Researcher: The target is the exodeoxyribonuclease 7 small subunit from Listeria monocytogenes serotype 4b: MATKKKTFEEAIAELETIVEALENGSASLEDSLDMYQKGIELTKLCQDKLQSAEKRMAKVVTDAGEEIPFEADGE

The starting binder is a nanobody: QVQLVESGGGMVQPGGSLRLSCAASGFRFRYYDMSWVRRAPGKGPEWVSDITLLLGPTYYADSVKGRFTISRDNAKNTLYLQMNSLKPEDTALYYCVKLKGIYMSPGDSWGQGTQVTVSS

This is the structural model for those sequences.
């Protein structure tokens, strides 16, 4: 049994909901900590997706050639 | 402690509709993601749908997308699954699940399930 993996946009939407809930201030300490822990899981997922996107962007720029060659050399 | 009691199952003809309910108690329902999972005879559990805490996003398995709608009433501590255009392959025991994290895990709490049978 497997749940589908979340997209970056889906994770952001869930984080926004958690932030609103925590800012409301009505949750008990225990419930707030549970929501915070979920927030940490979502943040990690977002970080992993951003790292993958940055690596792909760096490859695209390199393959297309550098506009300023001196910045691209290893000096 | 945590209790999840499903209801609303039954026998229905193909193309029919059913609405499942899950009465939750023993925790602050509104602050937790909830899930519906089903188990067909002789098969392992199959994820059906998730709804996130408060009124956050909902998610569906491809096999039910467009036919099933998950919802929650946080004032009544109740989770719902509206099932339309039912097919024989939807026959299963449907469980309400309280999720601890963003994905299902062994520490999640499960109800005892409600039987849905789709047969002509």
């Amino acid at each position: 049994m497997a749940t589908k993996k979340k997209t970056f946009e889906e994770a952001i939407a869930e984080l926004e909901t958690i932030v609103e809930a925590l800012e409301n201030g009505s949750a008990s300490l225990e419930d707030s900590l549970d929501m915070y822990q979920k927030g940490i899981e979502l943040t990690k997922l977002c970080q992993d997706k951003l790292q993958s996107a940055e690596k792909r962007m760096a490859k695209v720029v390199t393959d297309a050639g550098e506009e300023i060659p001196f910045e691209a050399d290893g000096e | 402690q945590v209790q999840l009691v499903e209801s609303g199952g039954g026998m229905v003809q193909p193309g029919g509709s059913l609405r499942l309910s899950c009465a939750a108690s023993g925790f602050r329902f509104r602050y937790y993601d909830m899930s519906w999972v089903r188990r067909a005879p002789g098969k392992g559990p199959e994820w059906v749908s998730d709804i996130t805490l408060l009124l956050g996003p909902t998610y569906y398995a491809d096999s039910v997308k467009g036919r099933f709608t998950i919802s929650r009433d946080n004032a009544k501590n109740t989770l719902y699954l509206q099932m339309n255009s039912l097919k024989p392959e939807d026959t299963a025991l449907y469980y309400c699940v309280k999720l601890k994290g963003i994905y299902m895990s062994p520490g999640d709490s499960w109800g005892q399930g409600t039987q849905v049978t789709v047969s002509s």

How does it sit?

Modeller: The structures and effects on binding here all come from a prediction model, so they are plausible guesses rather than measurements. Numbering is sequential along each chain, not by an antibody scheme.

In the binder's CDR1 loop, Tyr32 hydrogen-bonds to target Asp31 and Asp34, and Asp33 forms a salt bridge with target Lys38. In CDR2, Tyr59 lies against target Glu10 and Glu14. In CDR3, Ile102 sits among target Lys6, Lys38, Glu41 and Leu42. Framework residues, including Trp47, meet the target's N-terminal tail.

Researcher: What does the first step, L53P with M104F, do?

Modeller: It is expected to hurt. Binder Leu53 rests on target Met35, whereas proline only grazes target Lys38. Binder Met104 touches target Met1, but phenylalanine finds no steady partner. The pose also shifts, and neither change can be blamed alone. The starting design remains the reference, the best design so far.

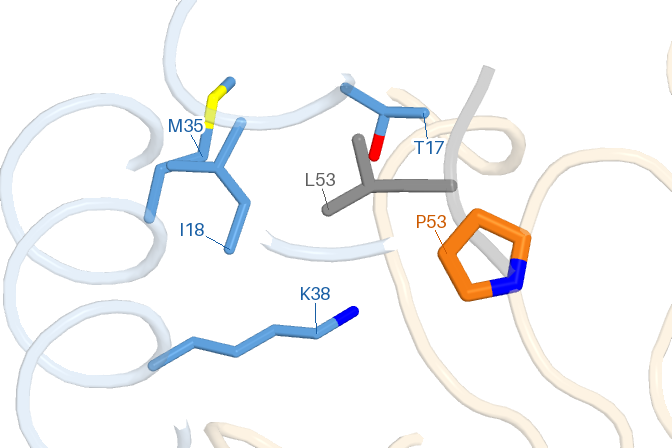
Binder change L53P, with the old side chain gray, the new one orange, and target Thr17, Ile18, Met35 and Lys38 blue. The close-ups each come from a single predicted structure, whose polar contacts are dashed; some don't hold up in repeat predictions, and the text doesn't count them.

Researcher: What about R28T with I102V?

Modeller: This pair is expected to help, and both changes enter the reference. Binder Arg28 leans on target Asp31, while threonine hydrogen-bonds to it. Binder Val102, one carbon smaller than isoleucine, loses contact with target Lys38 but keeps the other packing and a backbone hydrogen bond to target Glu41. The new bond or the reduced bulk could be responsible.

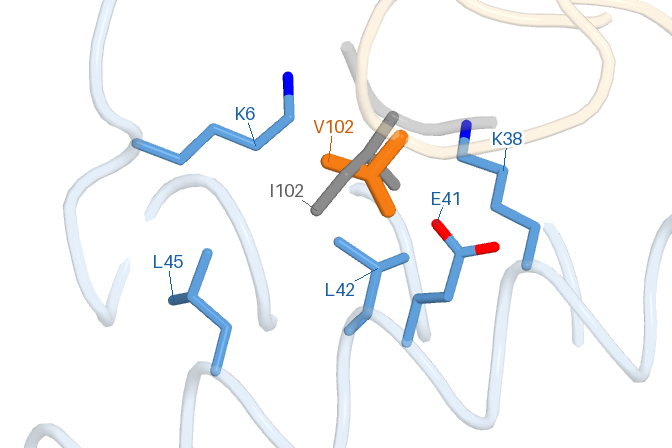
Binder change I102V with target Lys6, Lys38, Glu41, Leu42 and Leu45.

Researcher: And L55R with L99E?

Modeller: Together they are expected to hurt, so the reference stands. Binder position 55 has no steady contact either way. Binder Glu99 gains a salt bridge to target Lys4 where leucine had no stable partner, but framework Val37 and Pro45 lose target Met1. The new charge may draw the tail out of place.

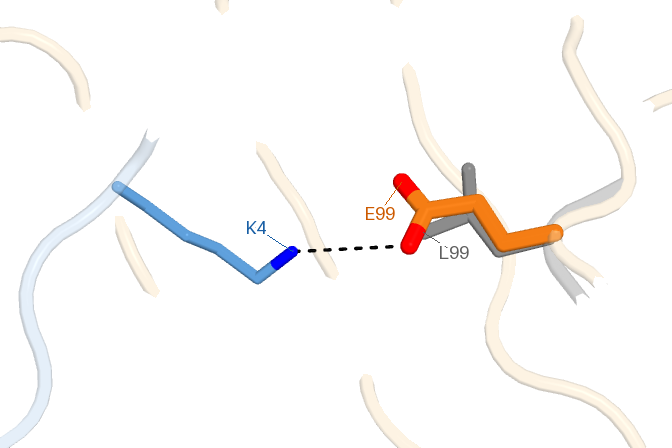
Binder change L99E with target Lys4.

Researcher: How do L54Q and Y59H fare?

Modeller: They are expected to hurt, and neither is kept. Binder Gln54 retains leucine's contact with target Thr17 and adds Ala21. Binder His59 keeps only target Glu10, losing tyrosine's packing against Lys4 and Glu14 and its hydrogen bond to Glu14. The smaller ring's shorter reach is a plausible cause, though this step does not isolate it.

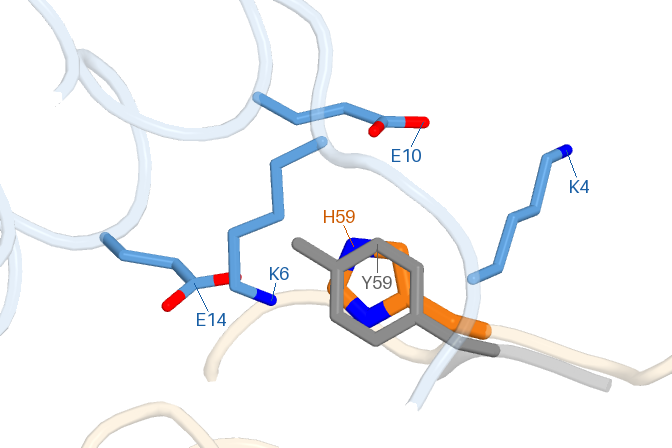
Binder change Y59H with target Lys4, Lys6, Glu10 and Glu14.

Researcher: What happens with T28R and Y32H?

Modeller: That combination is expected to hurt badly and is dropped. Binder Arg28 replaces threonine's hydrogen bond with salt bridges to target Glu30, Asp31 and Asp34. Binder His32, however, only brushes target Asp34, where tyrosine packs against and hydrogen-bonds to both aspartates. Charge pairing on this acidic patch apparently cannot make up for the tyrosine's fit.

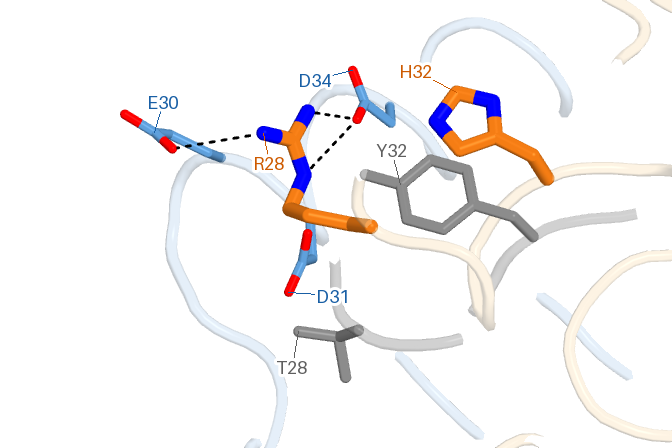
Binder changes T28R and Y32H with target Glu30, Asp31 and Asp34.

Researcher: And Y59K by itself?

Modeller: It is expected to hurt, so tyrosine stays. Binder Lys59 makes a salt bridge with target Glu10 and a hydrogen bond to the backbone of target Lys5, but gives up target Lys4 and Glu14. This suggests that a broad ring with a hydroxyl suits the site better than a flexible charged chain.

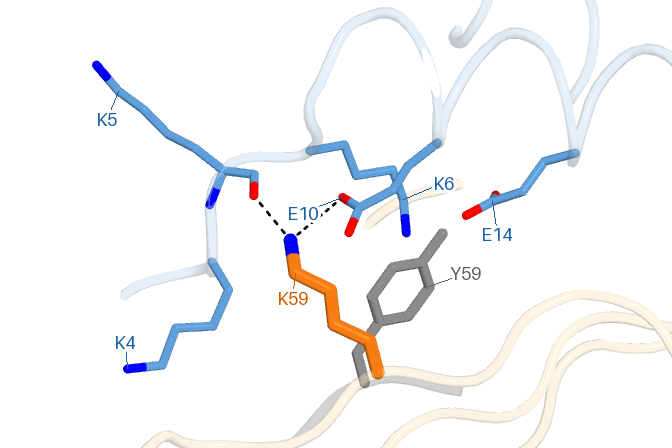
Binder change Y59K with target Lys4, Lys5, Lys6, Glu10 and Glu14.

Researcher: What about Y32K with D33Q?

Modeller: These are expected to hurt a great deal, leaving the reference as it is. Binder Lys32 trades tyrosine's packing and hydrogen bonds for a salt bridge to target Asp31. Binder Gln33 removes a like charge near target Glu14, but reduces the salt bridge with target Lys38 to a hydrogen bond. Either loss could matter.

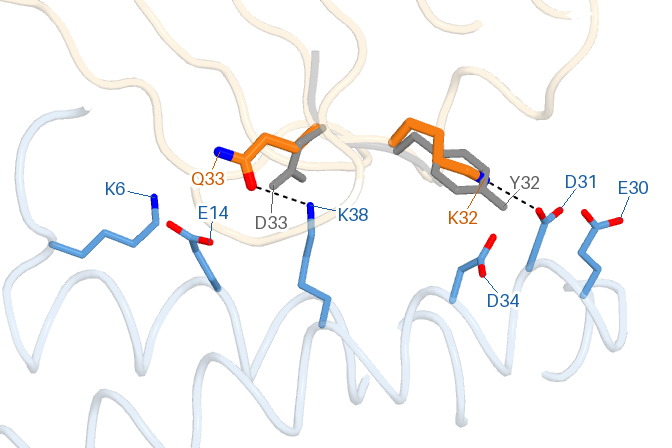
Binder changes Y32K and D33Q with target Glu14, Asp31, Asp34 and Lys38.

Researcher: What do L53P and M104F do on the current reference?

Modeller: Here they are expected to help, and both are carried forward. Binder Pro53 again gives up target Met35 and scarcely reaches Lys38, but binder Phe104 now keeps methionine's contact with target Met1. Binder Tyr59 also gains a hydrogen bond to target Lys6. Only R28T and I102V distinguish this from the first step, so the pair's effect appears to depend on that background.

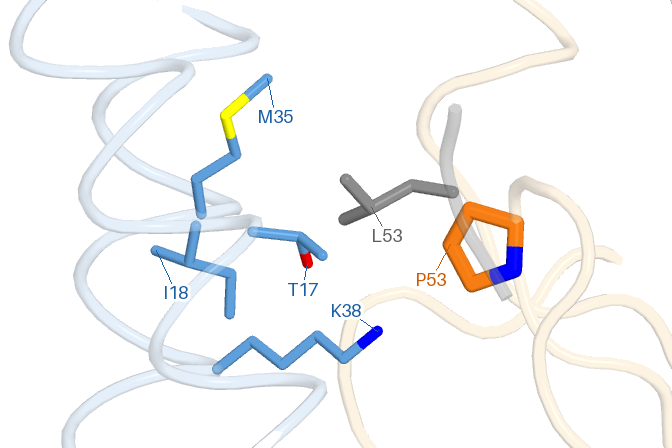
Binder change L53P with target Thr17, Ile18, Met35 and Lys38.

Researcher: How about Y59K with V102W?

Modeller: The pair is expected to hurt severely and is discarded. In the reference, binder Tyr59 hydrogen-bonds to target Lys6 and Glu10, and binder Val102 nestles against target Lys38, Glu41 and Leu42. The variant cannot be placed reliably, so its contacts are unknown. Tryptophan may be too bulky, but Y59K is already unfavorable alone on an earlier reference.

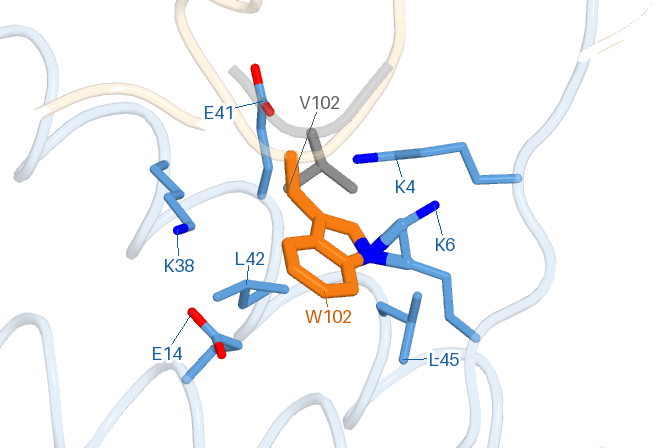
Binder change V102W with target Lys4, Lys6, Lys38, Glu41 and Leu42.

Researcher: And P53L with L55R?

Modeller: Little difference is expected, and the reference holds. Binder Leu53 recovers target Met35, and binder Arg55 forms a salt bridge with target Glu20 where leucine had no lasting contact. Meanwhile, binder Asp50 loses its salt bridge to target Lys4. The gains and losses may cancel.

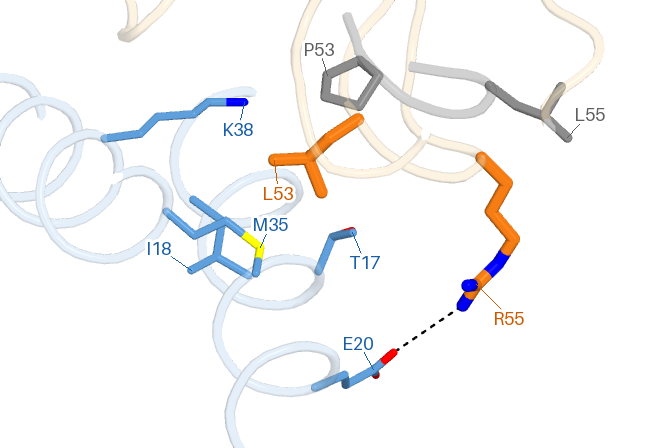
Binder changes P53L and L55R with target Thr17, Ile18, Glu20, Met35 and Lys38.

Researcher: What does Y59D do?

Modeller: On its own it is expected to hurt greatly, so it is not kept. Binder Tyr59 spans target Lys4, Lys6 and Glu10, hydrogen-bonding to the last two. Aspartate loses all of that and puts a negative charge beside Glu10. Repulsion probably compounds the lost packing.

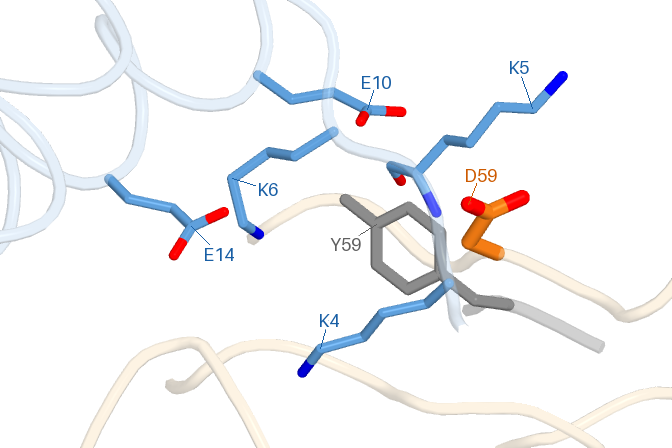
Binder change Y59D with target Lys4, Lys5, Lys6, Glu10 and Glu14.

Researcher: What of P53L with K100T?

Modeller: They are expected neither to help nor to hurt, and the reference is unchanged. Binder Leu53 again reaches target Met35. Binder Lys100 lies against target Asp34, whereas threonine only skims Asp34 and Lys38. Binder Asp50 again loses target Lys4, so this may be a similar exchange of contacts.

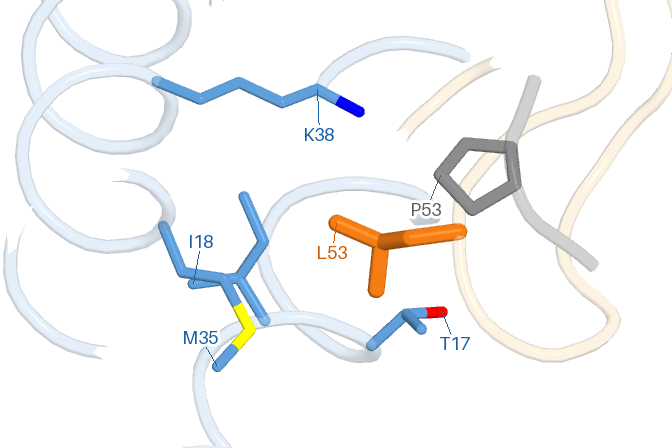
Binder change P53L with target Thr17, Ile18, Met35 and Lys38.

Researcher: And F104M alone?

Modeller: The expected effect is about neutral, so phenylalanine stays. Binder Met104 lacks the ring's steady contact with target Met1, and framework Pro45 and Trp47 lose that residue too. A new salt bridge from binder Asp33 to target Lys4 may compensate. The ring itself seems dispensable here.

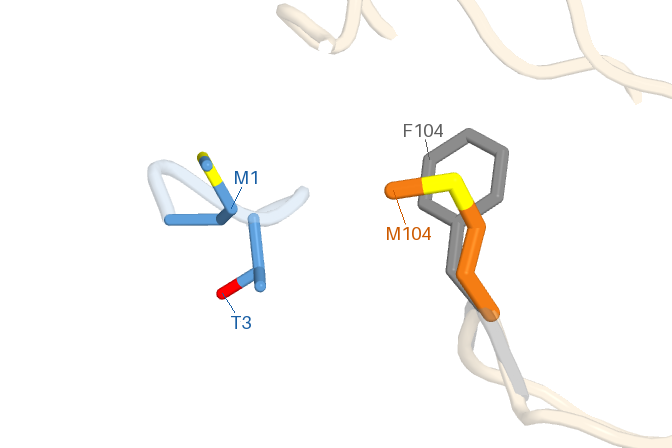
Binder change F104M with target Met1 and Thr3.

Researcher: How does V102A fare?

Modeller: It is expected to help slightly and joins the reference. Binder Ala102 keeps valine's backbone hydrogen bonds to target Lys4 and Glu41 and its contact with Lys38, while shedding the packing against Glu41 and Leu42. The backbone seems to matter more than side-chain bulk, although the contacts do not explain the small gain.

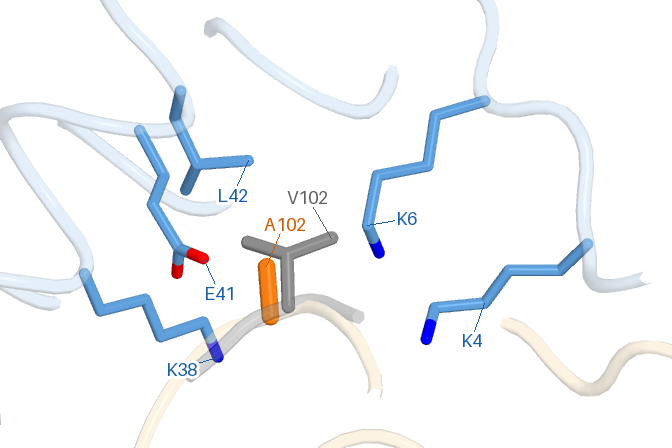
Binder change V102A with target Lys4, Lys6, Lys38, Glu41 and Leu42.

Researcher: Which design comes out best overall?

Modeller: The one carrying R28T, L53P, I102A and M104F. It is predicted to be far better than the start, with a confidently modelled interface: QVQLVESGGGMVQPGGSLRLSCAASGFTFRYYDMSWVRRAPGKGPEWVSDITPLLGPTYYADSVKGRFTISRDNAKNTLYLQMNSLKPEDTALYYCVKLKGAYFSPGDSWGQGTQVTVSS

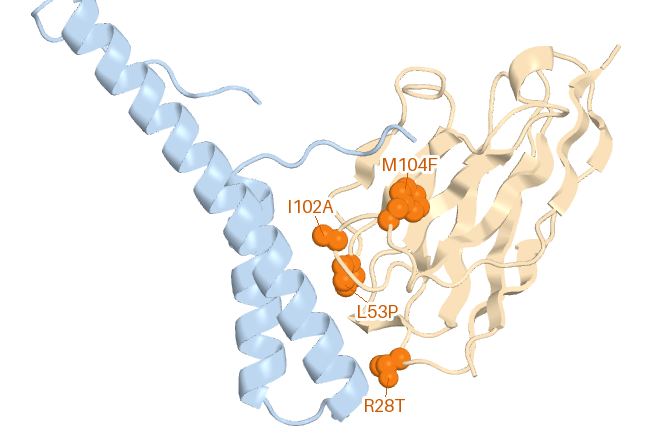
The final complex, with the target pale blue, the binder pale orange and side chains that differ from the start as orange spheres.

Researcher: So what does this target want from a binder?

Modeller: The predictions favor two binder tyrosines that combine packing with hydrogen bonds: Tyr59 at target Lys4, Lys6 and Glu10, and Tyr32 at target Asp31 and Asp34. The case for Tyr59 is firmer because single changes isolate it.

They also favor a small residue at binder position 102, with its backbone bonded to target Lys4 and Glu41. Binder Thr28, facing target Asp31, and binder Asp33, facing target Lys38, have support only from paired changes. Binder Trp47, Tyr103 and Phe104 give the target's tail an aromatic surface, although methionine does about as well at 104. Binder position 53 appears to accept proline or leucine, depending on context.

The predictions argue against replacing Tyr32 or Tyr59 in the binder, especially with an acid at 59, and more tentatively against tryptophan at 102 or glutamate at 99. Even on this highly charged target, a new salt bridge is not expected to help when it costs well-fitted contacts.